# Questions and answers on a minibinder for holo-[acyl-carrier-protein] synthase

## The target and its site

Q: What is the target?

A: It is a bacterial holo-[acyl-carrier-protein] synthase, the enzyme that attaches the phosphopantetheine arm to acyl carrier protein. The sequence used here may be one domain of it.

Target sequence: MVFGIGTDIIEIQRVEEKLRRTKGLKKRIFTPREIAYCESKAKSAQHFAARFAAKEAFLKAIGTGWRGGYRFVDIEILNNEQGKPELLLQGKVKSFCEENGITGFHVSLSHIKELAKAVVVLEKH

Q: What does the site look like?

A: It combines a greasy patch with a good deal of positive charge. Helix residues V15, L25, I29, F52, L59 and F72 offer nonpolar surface, while K18, R21, R28, R67 and R71 bring the charge. The loop from G65 to R71 adds W66, several glycines and exposed backbone.

Q: What does the binder bring to it at the start?

A: It is a 65-residue minibinder with three helices.

Starting design: DDYEEKFEILEKRAKKLQEKYGQPGLSAEIVLTKLFMSFGLEEENAFDPEVIEKSFEKFIEEIKQ

A model of the two together, with the target as the first chain:
């Protein structure tokens, strides 16, 4: 059963500029593993933007994501062995999902030119 | 390199704005990050009380939709 769905679309260049201009912001949003992955890519900005969009989409899918003391770093997006992005949860957001029987976590990332997009679907049984 | 102290100050201000606008329980870290990323807050103007309040109002308008 679908618990929630969220989507987000953001401008890649705007994300790049914000991360560059506000020191400390990158580490408040992204885990060390996400930073290492994104910075290993030639077009790092689109990978950062897609992951930020995914975190936003996840918070929207929860429906109460602005509340509850969650952190962006507790919503990690990493590629599996086949290169598919997967959601990995920690902290209070993980506890929330466990307490509410949310057991299915689906994310899809896309980009075109200047935009990055993410879709998150959360399943409850 | 005192970004953690600056963020702590700004989070405290965002928490006071939650009370002012009747929006208890907002995650201060999430909200402040969103103000920087999406609602016009910038490092050079974030400590201006009018700027952070305007940014917060835009955020509240967005989440009411």

Helix 2 does much of the work: the binder's I30, T33, F36 and M37 lie against the target's nonpolar patch. Just before it, S27 hydrogen-bonds to the target's glycine loop. Acids in helix 1 and after helix 2 pair with target arginines, and F59 and I63 in helix 3 touch W66.

Q: How far can the answers below be trusted?

A: Structures and outcomes alike are a prediction model's reading of the interface; nothing here was measured in a lab. Each candidate is compared with the running best, which changes only when a candidate is predicted to beat it.

## K34Q

Q: Can I order K34Q, in helix 2, without worrying about losing binding?

A: Yes, binding is predicted to hold steady, though with no gain, so K34 stays in the running best. K34 forms a salt bridge with the target's E56 and packs against W66. Q34 keeps a hydrogen bond to E56 but loses the W66 contact. Glutamine is uncharged yet still polar, which probably lets it stand in for lysine here.

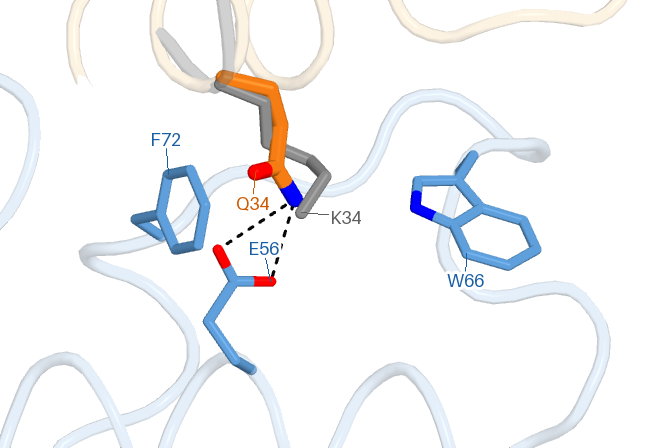
K34Q in close-up, with the old side chain in gray, the new one in orange and the target's E56, W66 and F72 in blue. In every panel, a dashed line is a polar contact in that particular model; only those that persist from model to model count as bonds in the text.

## T33V

Q: Does T33V, in the middle of helix 2, bring about stronger binding than that of the running best?

A: Yes, stronger binding is predicted, and V33 is carried forward. T33 already rests on the target's I29 and F72; V33 keeps both and adds L25. Valine is similar in size to threonine but lacks its hydroxyl, which likely suits these nonpolar neighbors better. Elsewhere, the binder's F7 also reaches L25, while P24 loses a backbone hydrogen bond to R67.

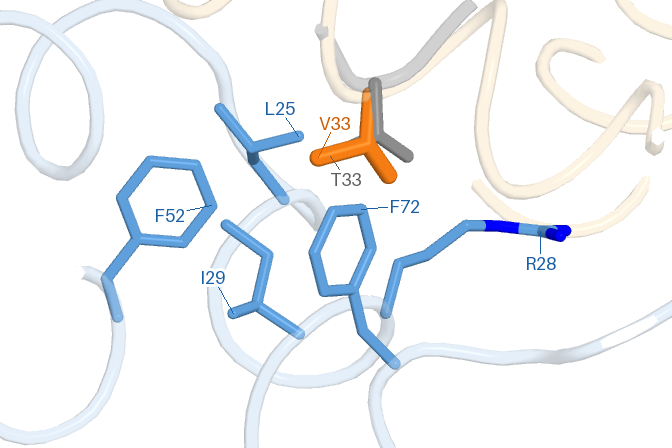
T33V, shown with the target's L25, R28, I29, F52 and F72.

## F7Q, E8R, M37L, I63E

Q: Do F7Q and E8R in helix 1, M37L in helix 2 and I63E in helix 3 together make this binder a better binder?

A: No, a much worse one is predicted, and none of the four is kept. In the running best, F7 packs on the target's T22, G24, L25 and R28, and M37 covers V15, K18, L25, I29 and F52. E8 and I63 make only marginal contact, with R28 and R67 respectively. The model finds no dependable placement for the changed binder. Swapping nonpolar F7 for polar glutamine and putting a positive charge near R28 both look unfavorable, but the mutations cannot be separated.

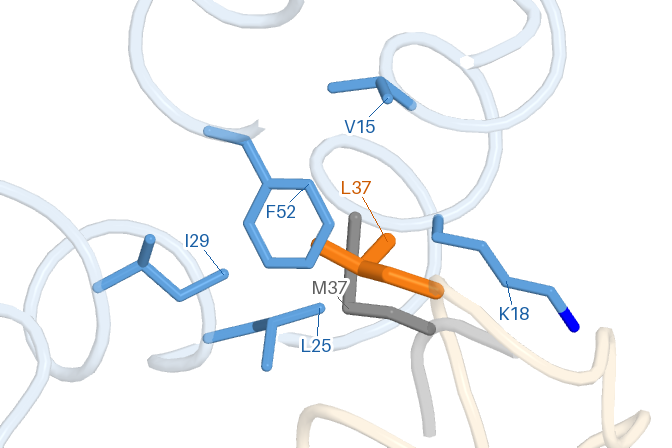
M37L, shown with the target's V15, K18, L25, I29 and F52.

## E42L

Q: Can I order E42L, in the loop after helix 2, without worrying about losing binding?

A: No, binding is predicted to drop, so E42 stays. E42 forms salt bridges with the target's K18 and R21, whereas L42 merely leans on R21. Leucine carries no charge to answer two positive ones, and that is the likely cost. P24 regains its backbone hydrogen bond to R67, and I30 loses contact with R71.

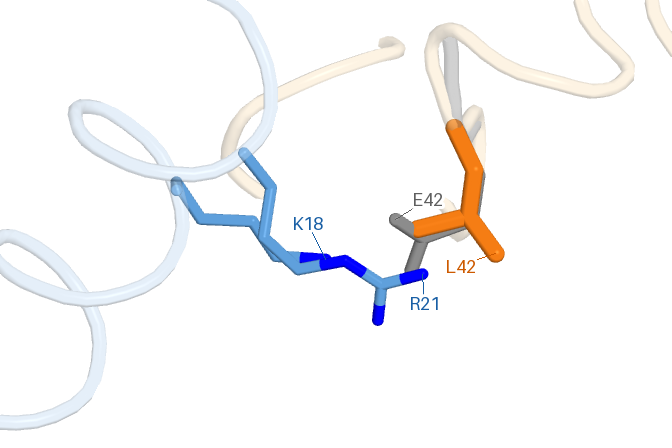
E42L, shown with the target's K18 and R21.

## G25A, V33A, F36H, F59Y

Q: Do G25A in the loop before helix 2, V33A and F36H in helix 2, and F59Y in helix 3 bring about stronger binding than that of the running best?

A: No, binding is predicted to weaken greatly, and all four are dropped. V33 packs on the target's L25, I29 and F72. F36 sits against T22 and L25, with its backbone hydrogen-bonded to K18. F59 rests on W66, and G25 only grazes the W66 to G68 stretch. With the mutations in place, the interface is no longer modelled with confidence. Alanine is smaller than valine and histidine more polar than phenylalanine, so lost nonpolar contact may contribute, though no single mutation can be blamed.

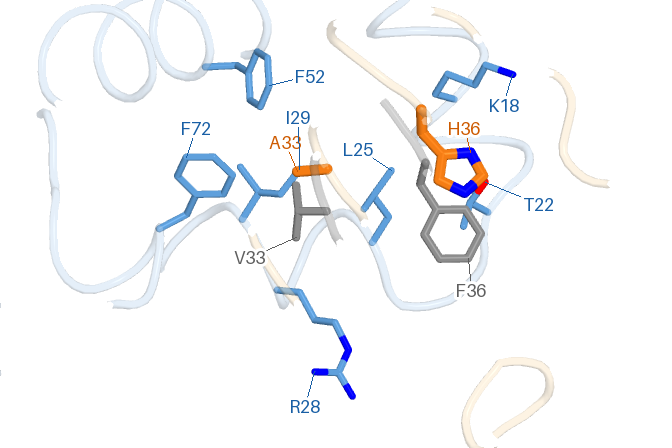
V33A and F36H, shown with the target's K18, T22, L25, R28, I29, F52 and F72.

## Y3I, S27L

Q: Do Y3I, near the start of helix 1, and S27L, in the loop before helix 2, make this binder a better binder?

A: No, the pair is predicted to make it far worse, and neither is kept. Y3 packs on the target's K23 and G24. S27 does more: its side chain hydrogen-bonds to the backbone of W66, G68, G69 and Y70, its own backbone bonds to W66, and it packs on G69. Leucine has no polar group to replace those side-chain bonds, a plausible reason why the model loses its grip on the complex. The effect of Y3I cannot be told apart here.

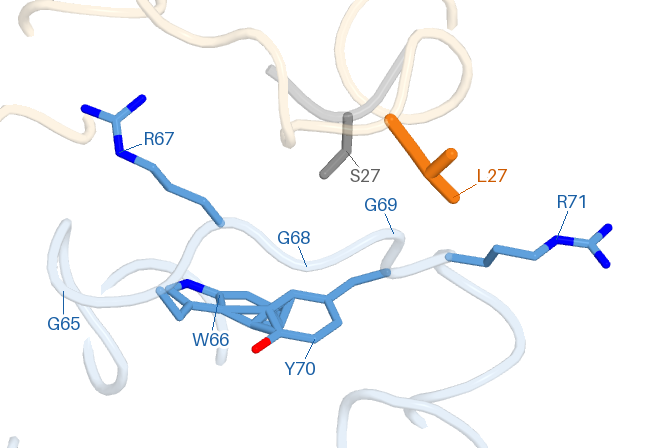
S27L, shown with the target's loop from G65 to R71.

## S27H, I30M, K34R, F36H

Q: Can I order S27H, just before helix 2, with I30M, K34R and F36H within it, without worrying about losing binding?

A: No, binding is predicted to drop sharply, and the running best is unchanged. H27 touches the target's G69 and R71 but has none of the hydrogen bonds S27 makes to the glycine loop. M30 keeps L59, W66, Y70 and F72 but gives up R71. R34 holds the salt bridge with E56 and adds contacts with W66 and F72. H36 keeps its backbone bond to K18 and its packing on L25, but not T22. The binder's E11 also loses its salt bridge with R28. The missing bonds at position 27 are the most visible loss, though the blame may be shared.

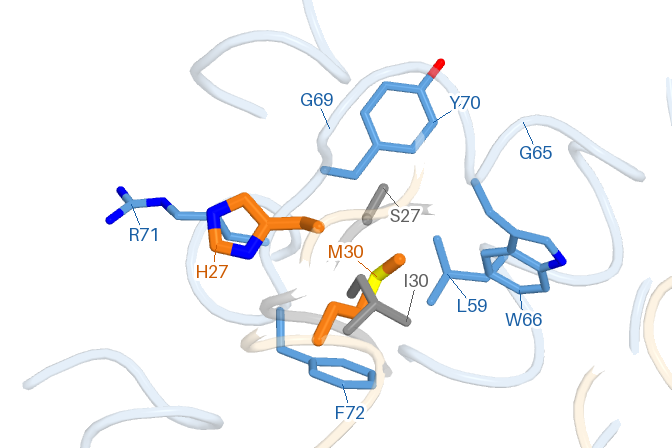
I30M and S27H, shown with the target's L59, G65, W66, G69, Y70, R71 and F72.

## I30V, F36L

Q: Do I30V and F36L, both in helix 2, bring about stronger binding than that of the running best?

A: No, binding is predicted to weaken, and both are dropped. I30 spans the target's L59, W66, Y70, R71 and F72; V30 keeps only F72. L36 retains the backbone bond to K18 but loses F36's packing on T22 and L25. Both new side chains are smaller, so reduced coverage is a reasonable explanation. S27 also loses hydrogen bonds to the backbone of W66, G68 and G69.

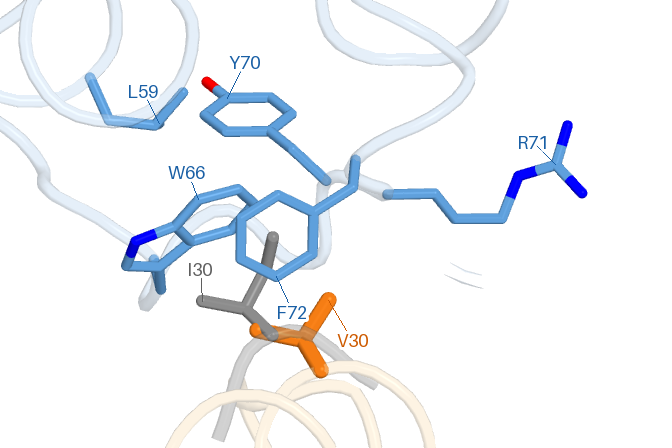
I30V, shown with the target's L59, W66, Y70, R71 and F72.

## Y3D

Q: Does Y3D, in helix 1, make this binder a better binder?

A: No, it is predicted to be no different, so Y3 remains for now. Y3 packs on the target's K23 and G24, while D3 only brushes them. A negative charge near K23 may make up for the lost aromatic bulk, although no salt bridge is modelled.

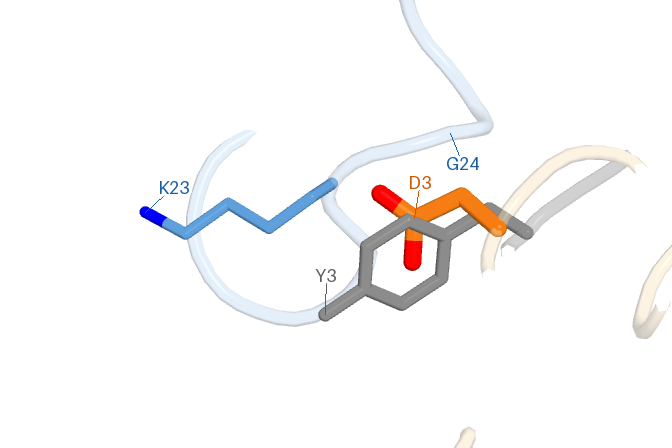
Y3D, shown with the target's K23 and G24.

## G25Y, L26I, I30Q, V33M

Q: Can I order G25Y and L26I in the loop with I30Q and V33M in helix 2 without worrying about losing binding?

A: No, a large drop in binding is predicted, and nothing is carried forward. L26 packs on the target's W66 and R67, I30 covers L59, W66, Y70, R71 and F72, and V33 fills in against L25, I29 and F72. G25 makes only slight contact. None of the replacements is placed reliably. Polar glutamine is a poor match for the nonpolar part of I30's surroundings, but the four mutations are not isolated.

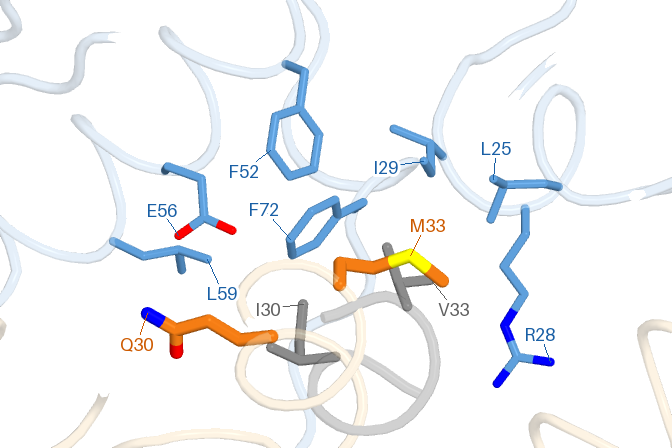
I30Q and V33M, shown with the target's L25, R28, I29, F52, E56, L59 and F72.

## S27E, F36Y

Q: Do S27E, before helix 2, and F36Y, within it, bring about stronger binding than that of the running best?

A: No, much weaker binding is predicted, and both are rejected. E27 keeps the backbone bond to the target's W66 and the contact with G69, but loses all the side-chain bonds to the loop's backbone. Y36 keeps its backbone bond to K18 and loses T22 and L25. Glutamate is larger than serine and may fit poorly in this tight spot. P24 gains a backbone bond to R67, while F7 loses L25 and E29 loses its packing on R71.

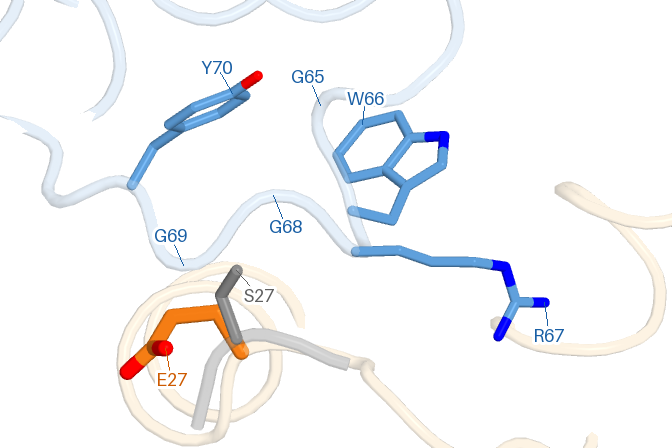
S27E, shown with the target's G65, W66, R67, G68, G69 and Y70.

## Y3D, K6R, S38F, E43L

Q: Do Y3D and K6R in helix 1, S38F at the end of helix 2 and E43L in the following loop make this binder a better binder?

A: Yes, a better one is predicted, and all four join V33 in the running best. F38 packs on the target's I10, R14 and F52, where S38 barely met R14. D3 keeps contact with K23 and G24. L43 stays on T22 but gives up E43's hydrogen bond to the backbone of K23. Position 6 has no steady target contact either way. The large aromatic at 38 is the clearest addition, but the gain belongs to the set. M37 loses L25 and I29.

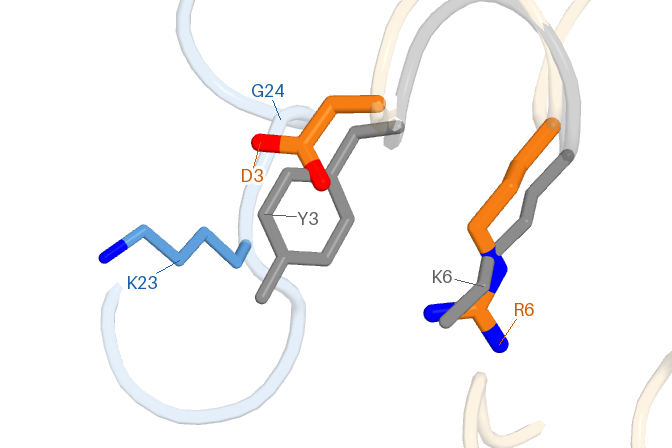
Y3D and K6R, shown with the target's K23 and G24.

## V33T, K34L

Q: Can I order V33T and K34L, neighbors in helix 2, without worrying about losing binding?

A: No, binding is predicted to drop, so V33 and K34 stay. T33 keeps the target's I29 and F72 but loses L25. L34 still packs on W66 but, being uncharged, cannot form K34's salt bridge with E56. Either change could contribute. The binder's E4 also loses its salt bridge and backbone hydrogen bond to R28, which the mutations do not obviously explain.

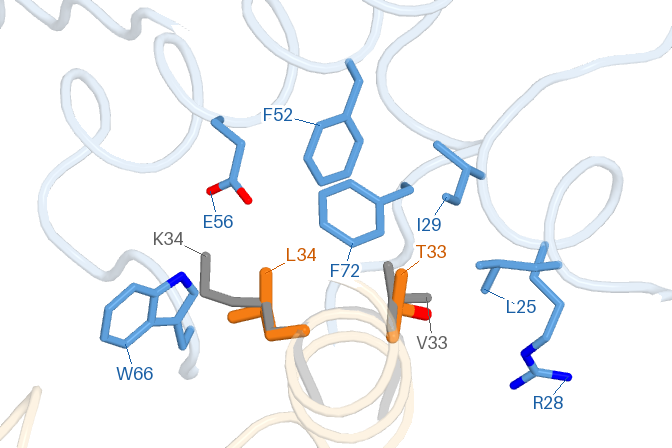
V33T and K34L, shown with the target's L25, R28, I29, F52, E56, W66 and F72.

## G25E

Q: Does G25E, in the loop before helix 2, bring about stronger binding than that of the running best?

A: No; predicted binding matches the reference, and G25 is retained. Both residues share a backbone-to-backbone hydrogen bond with the target's G68, and E25 adds packing on R67. S27 gains contact with Y70 but loses a bond to the backbone of R67, so the gains and losses may roughly cancel.

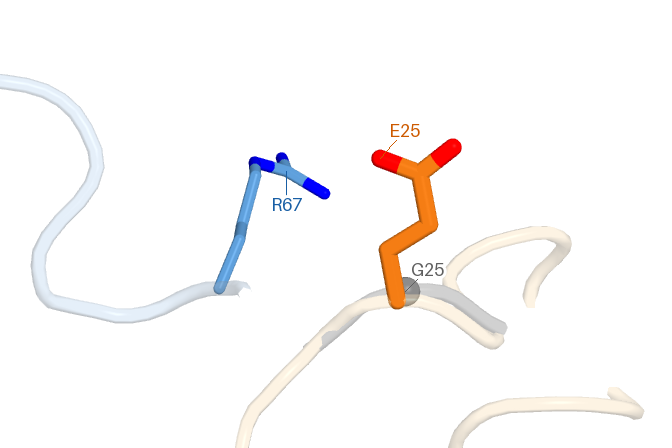
G25E, shown with the target's R67.

## E29S, E62F

Q: Do E29S, in helix 2, and E62F, in helix 3, make this binder a better binder?

A: Yes, the pair is predicted to improve it, and both are carried forward. E29 forms a salt bridge with the target's R71 and packs on it; S29 keeps only the packing. E62 has no steady contact, whereas F62 lies against W66. An added aromatic beside a tryptophan is a likely benefit, although the two mutations are not tested apart. S27 again picks up Y70 and loses its bond to R67's backbone.

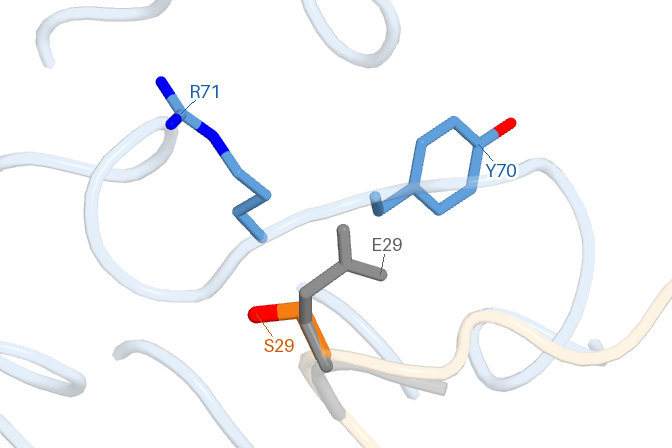
E29S, shown with the target's Y70 and R71.

## G25E on the updated running best

Q: Can I order G25E, now alongside S29 and F62, without worrying about losing binding?

A: Yes, binding is predicted to hold steady, but G25 stays because there is no gain. E25 now forms a salt bridge with the target's R67 as well as packing on it, and keeps the backbone bond to G68. S27 loses its bond to G68's backbone, which may offset the new charge pairing.

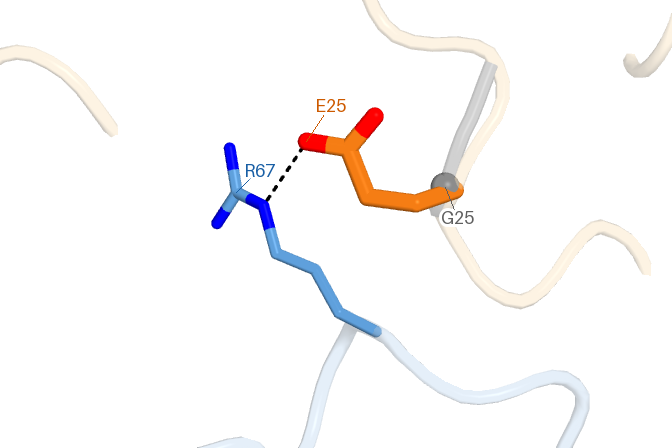
G25E on the updated running best, shown with the target's R67.

## Q23K, L26H, V33I, I63D

Q: Do Q23K and L26H in the loop, V33I in helix 2 and I63D in helix 3 bring about stronger binding than that of the running best?

A: No, weaker binding is predicted, and all four are dropped. Q23 hydrogen-bonds to the target's R67, while K23 makes no steady contact, perhaps because like charges repel. H26 keeps W66 but loses R67, and D63 nearly loses W66. I33 retains V33's contacts and adds R28, yet that does not rescue the set. S27 also loses bonds to the backbone of W66, G68 and G69.

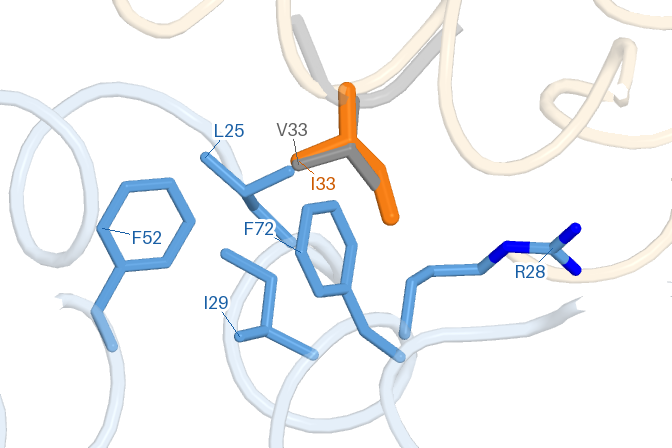
V33I, shown with the target's L25, R28, I29, F52 and F72.

## The final design

Q: Which design stands at the end?

A: The overall best carries T33V, Y3D, K6R, S38F, E43L, E29S and E62F, and is predicted to bind far better than the start.

Final design: DDDEERFEILEKRAKKLQEKYGQPGLSASIVLVKLFMFFGLELENAFDPEVIEKSFEKFIEFIKQ

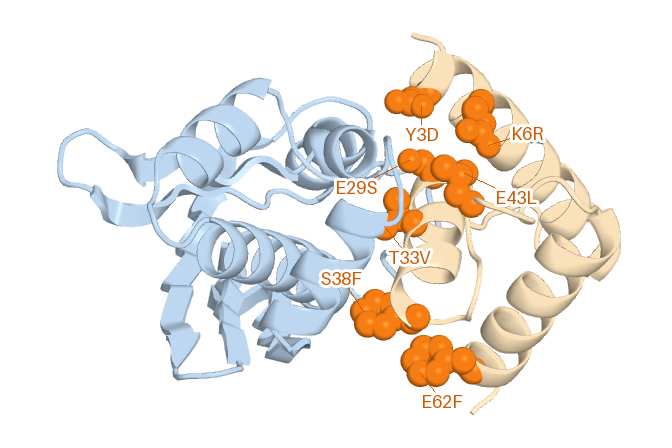
The whole final complex, with the target pale blue, the binder pale orange and side chains that differ from the start as orange spheres.

## What this target wants from a binder

Q: Which positions carry the interface, and what should they hold?

A: The predictions favor a nonpolar face on helix 2. V33 alone beats threonine, and no set that replaces it does better. I30, F36 and M37 also cover nonpolar surface, and every set that changes them loses, though none is tested alone. F38 and F62 extend the coverage to F52 and W66, each arriving in a set that improves the prediction.

Position 27 appears to need a small, polar residue. Leucine, histidine and glutamate all appear in badly losing sets, and each loses serine's side-chain bonds to the glycine loop or has no reliable placement.

Q: Where does charge help?

A: An acid at 42, facing K18 and R21, is the best-supported case, since E42L alone is predicted to weaken binding. E11 pairs with R28 in the final design. More charge is not always better: E29 gives way to serine within an improving pair, and G25E gains nothing even with a salt bridge to R67. At 34, lysine and glutamine are predicted to be equivalent, so a polar partner for E56 seems sufficient.

Q: What is best avoided?

A: The predictions disfavor polar or undersized replacements on the helix 2 face, bulk at 27 and the loss of the acid at 42. New positive charge near R28 or R67 is also suspect, though it is seen only in mixed sets. Position 3 is tolerant of aspartate, and position 25 of glutamate, so neither looks like the place to seek large gains.